Substitutions in a minibinder against a BON domain-containing protein from Rhodospirillales

Target sequence: MRRLALLLALLVAACQGAEPAKPVVTTQDRPRAVANRDDVLKNVVARKITDADRAAFRAVTVEVWGGHVVLMGAVVKPEQRRRAEQAARAVEGVGSIANELVLAELPALEFFRPDFAREDAVRRQLGLEGKAGLIVRVINGVAFLIGGGTPEAAAQLKADAGEVEGIKWVVTHIVQP

Starting binder: NLEEEHQEMKQRARELARRYGAQGKSDENEEAGMEAIRELVEEFLEENGIDDPEEREYYEEYFIFFFKPLFRQ

Modelled complex:
């Protein structure tokens, strides 16, 4: 009798603490001027990497949020991860670099390009409005969520994106501005 | 020869990725799998007499970043 009542009490407490209505996920938007600078920086970094070795870096995707650069995709050799990062770091205005490049064999590199259909599915799942609030890339079934917000927002976004069919893993780069 | 052992290491890395992924795809299990990879790489380096720091770093980085996409599948 007491054990059953304690179990029910623990379940109620857990539900009350763990089952809030799906919270409005609070991400921090960039000012338009910052977003424009990030777009320019993204293009410059991508070109710098491509110019260093077009063949080696054909499966590299670059995103920038608030000067934070994320390198995604795959390369064949460990030194190519370092070379891509060094090329990005050489660009004026880069604040920090997250190197999310993985290794894959040469024939598999084509599977490390953006999956636009799954990017759209993730955006719908997250209820995203406007491009400035959160950058979403999906590469080889991995969703990369890049933006501003709290660690709690990042955890919620990760859980929600992971529910999308075809998303095998979620990586967040959510920073407090 | 070293080429054959490198290919065997790739297969062992695929096996570890499958095994740890089957236990659940979490940050904790990914880290546990990566630690298993580091132990495997250390064995490989010792068995092949690879002592040069740059060469050791090459194989450590190779197999860690080879493991990650396989674990995540």
């Amino acid at each position: 009798m007491r054990r059953l009542a304690l179990l029910l009490a623990l379940l109620v407490a857990a539900c009350q603490g763990a089952e809030p209505a799906k919270p409005v996920v609070t991400t921090q938007d960039r000012p338009r001027a910052v977003a424009n600078r990030d777009d320019v920086l993204k293009n410059v970094v991508a070109r710098k990497i491509t110019d260093a070795d077009r063949a080696a870096f054909r499966a590299v995707t670059v995103e920038v949020w608030g000067g934070h650069v994320v390198l995604m995709g795959a390369v064949v050799k460990p030194e190519q991860r370092r070379r891509a990062e060094q090329a990005a770091r050489a660009v004026e205005g880069v604040g920090s670099i997250a190197n999310e490049l993985v290794l894959a064999e040469l024939p598999a590199l084509e599977f490390f390009r953006p999956d636009f259909a799954r990017e759209d599915a993730v955006r719908r799942q997250l209820g995203l409005e406007g491009k400035a609030g959160l950058i979403v890339r999906v590469i080889n079934g991995v969703a990369f969520l890049i933006g501003g917000g709290t660690p709690e927002a990042a955890a919620q976004l990760k859980a929600d994106a992971g529910e999308v069919e075809g998303i095998k893993w979620v990586v967040t780069h959510i920073v407090q501005p | 020869n070293l080429e054959e052992e490198h290919q065997e290491m790739k297969q062992r890395a695929r096996e570890l990725a499958r095994r740890y992924g089957a236990q659940g795809k979490s940050d904790e299990n990914e880290e546990a799998g990566m630690e298993a990879i580091r132990e495997l790489v250390e064995e490989f380096l010792e068995e092949n007499g690879i002592d040069d720091p740059e060469e050791r770093e090459y194989y450590e980085e190779y197999f860690i970043f080879f493991f990650k996409p396989l674990f995540r599948q």

All structures and binding effects here are computed predictions, and none has been measured.

1. The p.Glu30Asp/p.Glu61Gln variant is predicted to bind far more weakly than the starting design. In that binder, Glu30 in helix 2 rests against target Trp169, while Glu61 in helix 3 touches target Pro78 and forms a salt bridge with Arg81. Asp shortens one side chain and Gln neutralizes the other. Either could matter, but the variant has no reliable pose to inspect. The start remains the working design.

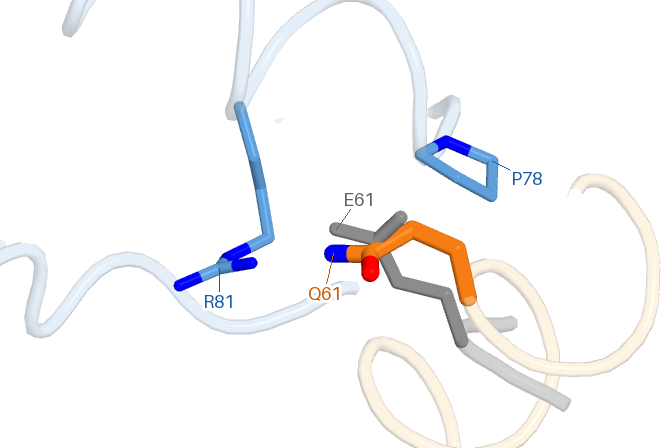
p.Glu61Gln overlaid on the earlier pose near target Pro78 and Arg81, with the old side chain gray, the new one orange and target residues blue. The close-ups each come from a single predicted structure, whose polar contacts are dashed; some don't hold up in repeat predictions, and the text doesn't count them.

2. In the p.Phe65Tyr/p.Pro69Tyr variant, the predicted interaction with the target is strengthened. Both positions lie in helix 3. Tyr65 keeps Phe's packing against target Arg81, Val102 and Leu103 and its backbone hydrogen bond with Leu103, and adds a hydrogen bond to Arg81. Tyr69 extends proline's contact with target Val102 and Phe112 to Leu103 and Ala104. Fuller coverage of this nonpolar patch and the extra bond may both help. Both substitutions enter the working design.

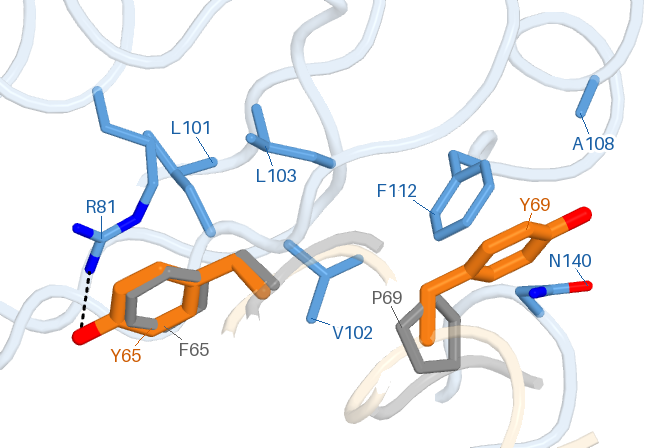
p.Phe65Tyr/p.Pro69Tyr with target Arg81, Val102, Leu103 and Phe112.

3. With p.Tyr58His/p.Tyr65Ser, the binder's predicted affinity falls sharply. Tyr58, in helix 3, lies against target Pro78, and Tyr65 spans target Arg81, Val102 and Leu103. No dependable pose emerges for the variant. Serine is probably too small to replace that ring, although His58 may contribute to the loss.

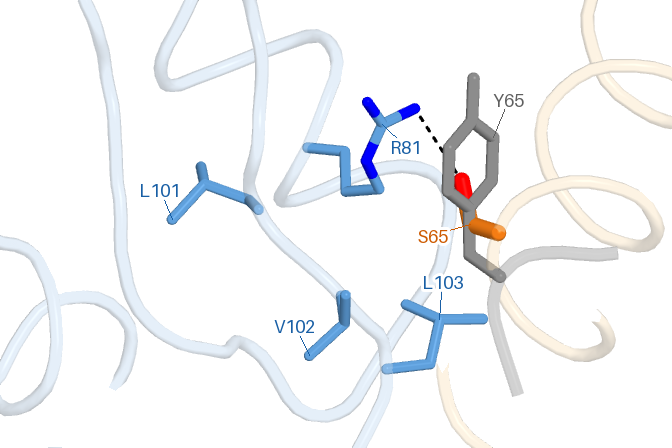
p.Tyr65Ser with target Arg81, Leu101, Val102 and Leu103.

4. Swapping in p.Tyr65Arg/p.Tyr69Met is expected to leave a much weaker binder. Both rings over target Val102 and Leu103 are gone, and the modelled placement becomes uncertain. Arg65 would bring positive charge beside target Arg81, while flexible Met69 may cover the patch less well than a flat ring. The working design keeps its tyrosines.

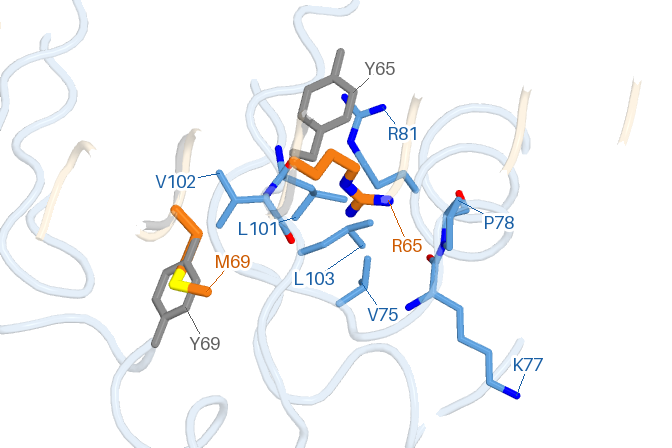
p.Tyr65Arg/p.Tyr69Met overlaid on the earlier pose near target Arg81, Val102 and Leu103.

5. The p.Lys10Arg/p.Phe71Asp variant is predicted to show far weaker binding than the working design. Lys10, in helix 1, forms a salt bridge with target Glu105, and Phe71, in helix 3, leans on target Trp169. The variant docks differently, with neither new residue in lasting contact. Arg preserves the charge, so trading a ring for a carboxylate is the likelier culprit, though this pair cannot prove it.

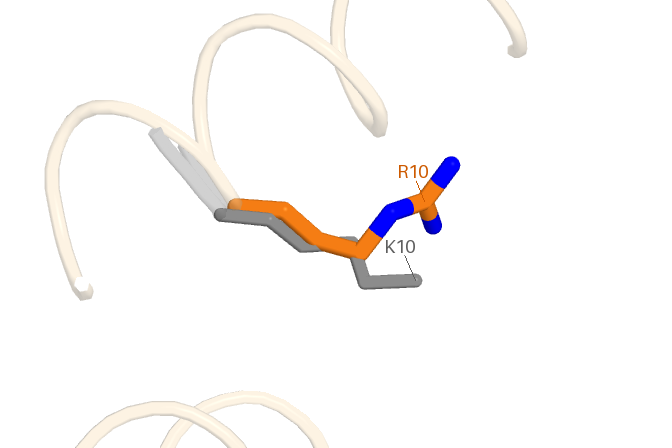
p.Lys10Arg with the old binder overlaid on the new pose and no target residue near enough to draw.

6. In the p.Lys25Glu/p.Tyr69Leu variant, the modelled interaction is greatly weakened. Binder Lys25, in the loop after helix 1, normally lies against target Trp169, and Tyr69 covers the patch around target Phe112. The pose shifts, and neither replacement holds a contact. Glutamate may suit the electron-rich indole poorly, and leucine may not reproduce tyrosine's fit.

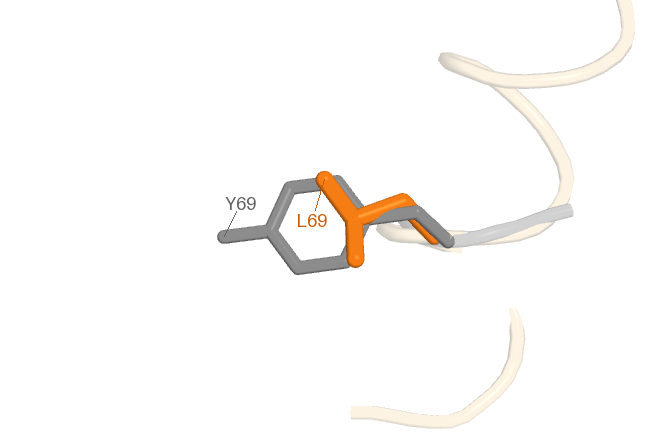
p.Tyr69Leu with the old binder overlaid on the new pose and no target residue within drawing range.

7. With p.Tyr20Met/p.Ser26Asn, predicted affinity rises. Position 20, in helix 1, stays off the interface as either residue, and loop position 26 only grazes target Trp169 before and after. The contacts do not explain the gain. Both substitutions are carried forward.

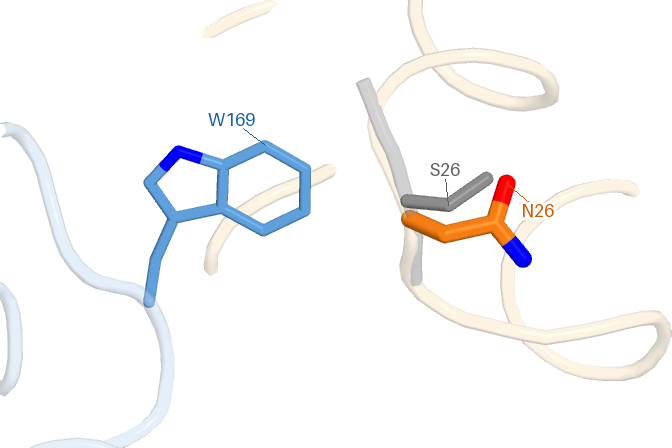
p.Ser26Asn beside target Trp169.

8. Swapping in p.His6Phe/p.Glu60Arg is predicted to make a stronger binder. Neither position 6 in helix 1 nor position 60 in helix 3 touches the target consistently, before or after. Binder Tyr65 regains its hydrogen bond to target Arg81, which is absent from the preceding working design's model. An indirect effect on how the helices sit is plausible but unproven. This becomes the working design.

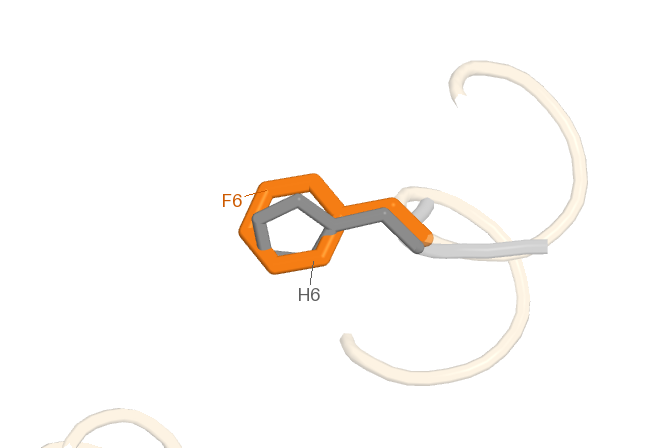
p.His6Phe, with no target residue close enough to draw.

9. The p.Glu31Ala/p.Tyr58Asp variant is expected to bind on par with the working design. Position 31, in helix 2, has no stable target contact either way. Asp58 still touches target Pro78 and gains a salt bridge with Arg82, but sits near the like-charged target Glu79, so attraction and repulsion may cancel. Binder Lys10 also picks up packing against target Glu105. Position 58 seems not to need a ring, which points toward Ser65 as the problem in round 3. Neither substitution is kept.

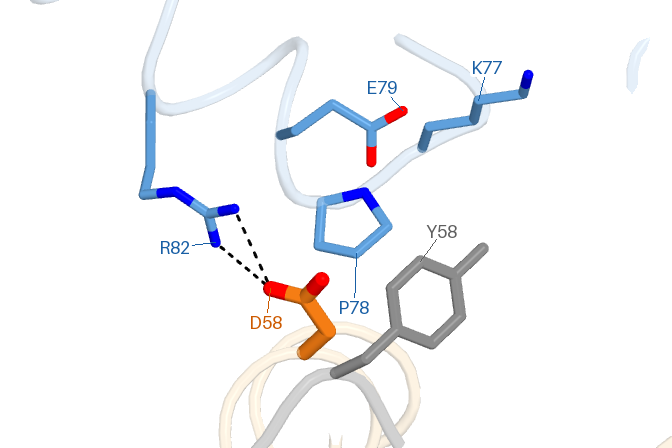
p.Tyr58Asp with target Lys77, Pro78, Glu79 and Arg82.

10. In the p.Glu31Ala/p.Glu54Asp variant, the computed interaction is essentially preserved. Positions 31 and 54, the latter in helix 3, have no regular target partner before or after, so trimming them presumably costs little. The working design is unchanged.

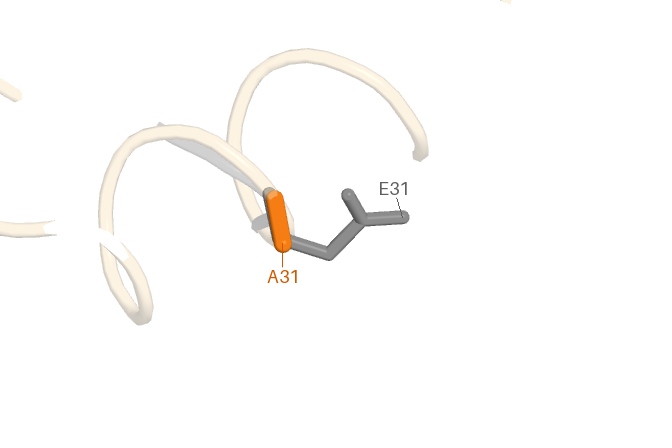
p.Glu31Ala, with no target residue near enough to show.

11. With p.Ala36Leu/p.Leu45Ile, predicted affinity holds roughly steady. Both helix 2 positions remain nonpolar and out of sustained contact with the target. The binder appears to accommodate the new shapes without benefit, and they are not adopted.

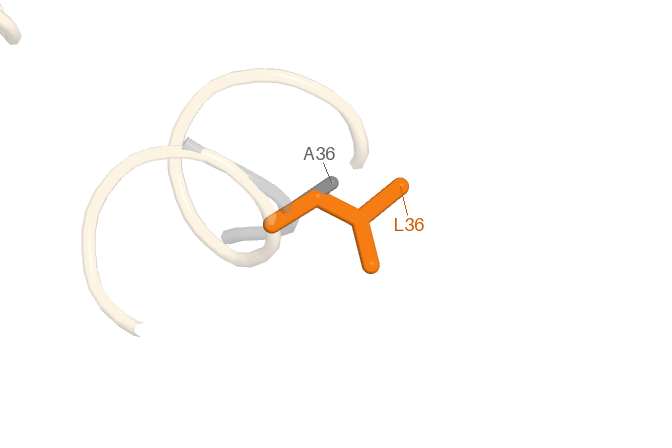
p.Ala36Leu, with no target residue in drawing range.

12. Swapping in p.Asp27His/p.Glu61Leu is expected to leave a weaker binder. In helix 2, Asp27's salt bridge with target Lys158 gives way to a histidine hydrogen bond and packing on target Trp169. Binder Glu61 by now pairs with both target Arg81 and Arg82, whereas Leu61 keeps only the Pro78 contact. The lost charge pairs probably outweigh the added packing, including that of binder Lys10 on target Glu105. The pair is dropped.

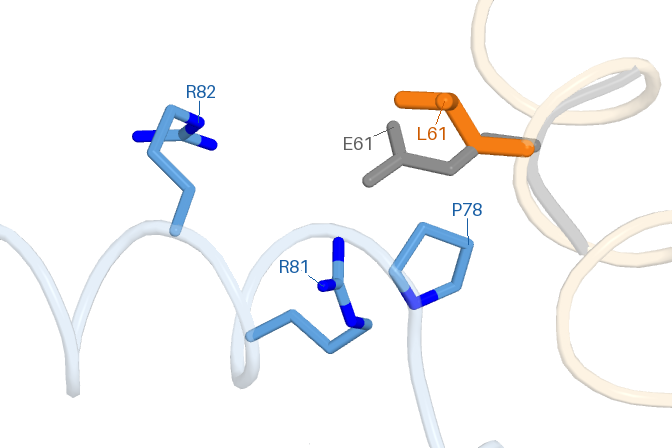
p.Glu61Leu with target Pro78, Arg81 and Arg82.

13. The p.Glu61Lys/p.Phe71Trp variant is predicted to bind far more weakly than the working design. Lys61 would put a positive charge where glutamate pairs with the two target arginines, and Trp71 enlarges the ring that meets target Trp169. Charge repulsion is a natural suspect, but without a trustworthy pose, crowding at position 71 cannot be excluded.

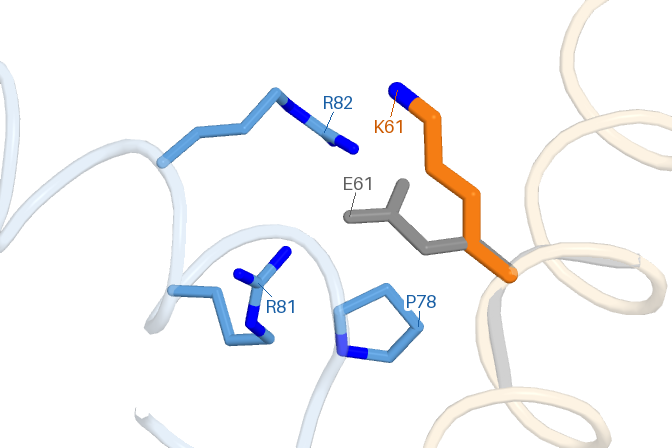
p.Glu61Lys overlaid on the earlier pose near target Pro78, Arg81 and Arg82.

14. In the p.Glu61Asp/p.Tyr69Glu variant, the predicted interaction is severely weakened. The shorter Asp61 retains target Pro78 and Arg82 but loses the bridge to Arg81. Glu69 still touches target Val102 and Phe112 and hydrogen bonds to Asn140, yet gives up Leu103 and Ala104. Binder Phe66 also loses its packing on target Glu105. One new polar bond seems poor compensation for reduced reach and a charge on a nonpolar surface.

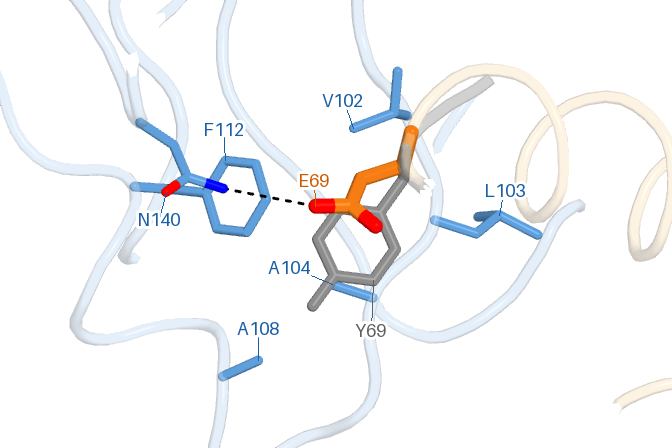
p.Tyr69Glu with target Val102, Leu103, Ala104, Phe112 and Asn140.

15. With p.Gln7Glu/p.Lys25Arg, modelled affinity stays about level. Position 7, in helix 1, goes from no lasting contact to a negative charge near target Glu105, and Arg25 only brushes target Trp169, where lysine packs against it. Neither looks helpful, but these contacts appear tolerant of such changes. The working design stands.

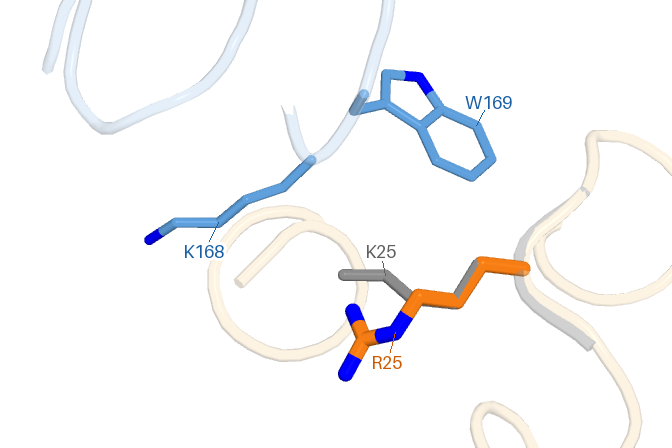
p.Lys25Arg with target Lys168 and Trp169.

16. Swapping in p.Glu61Gln/p.Tyr62Asp is predicted to leave a far weaker binder. Gln61 still touches target Pro78 but exchanges the salt bridges for a hydrogen bond to Arg81. Its helix 3 neighbor Asp62 keeps tyrosine's partners, target Pro78 and Leu103, while offering them a small charged group instead of a ring. Binder Lys10 also loses its bridge to target Glu105. Weaker electrostatics and poorer burial could both contribute.

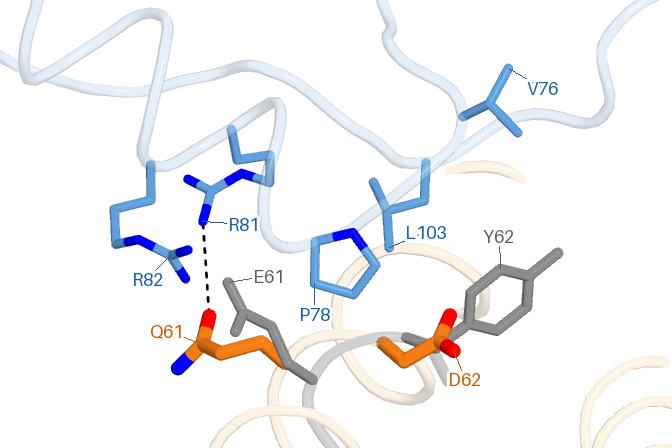
p.Glu61Gln/p.Tyr62Asp with target Pro78, Arg81, Arg82 and Leu103.

17. The p.Tyr69Ile/p.Phe71Ile variant is expected to show much weaker binding than the working design. The rings facing target Phe112 and Trp169 are both replaced, and no convincing pose is found. Hydrophobicity alone is apparently insufficient: isoleucine lacks a flat face, and its β-branching is less comfortable in a helix. These substitutions are not kept.

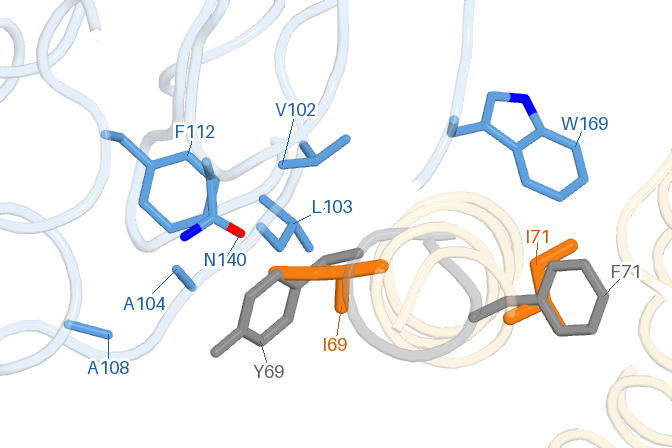
p.Tyr69Ile/p.Phe71Ile with target Val102, Leu103, Phe112 and Trp169.

The best design overall comes from round 8 and carries p.His6Phe/p.Tyr20Met/p.Ser26Asn/p.Glu60Arg/p.Phe65Tyr/p.Pro69Tyr. It is predicted to bind far better than the start, with a confidently modelled interface.

Final binder: NLEEEFQEMKQRARELARRMGAQGKNDENEEAGMEAIRELVEEFLEENGIDDPEEREYYREYFIYFFKYLFRQ

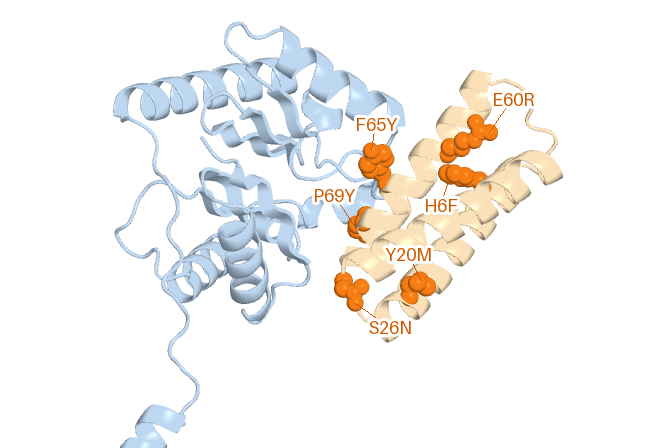
The final complex, with the target pale blue, the binder pale orange and side chains that differ from the start as orange spheres.

So what does this target want? The predictions favor an aromatic face on binder helix 3: Tyr62 against target Pro78 and Leu103, Tyr65 across Arg81, Val102 and Leu103 with its backbone bonded to Leu103, and Tyr69 reaching Ala104 and Phe112. They also favor binder Glu61, with the charge and length to engage both target Arg81 and Arg82. Target Trp169 is met by binder Phe71, together with Lys25, Glu30 and Arg72. Further salt bridges link binder Lys10 and Arg14 to target Glu105, and binder Asp27 to target Lys158.

The predictions argue against neutralizing, shortening or reversing the charged side chain at binder position 61, putting small, charged or aliphatic residues in place of the rings at 62, 65, 69 and 71, or enlarging Phe71. Position 58 and the noncontacting positions 31, 36, 45 and 54 look more forgiving. Since every round changes two residues, these preferences are inferences from pairs, and the gains involving positions 6, 20, 26 and 60 have no direct contact to explain them.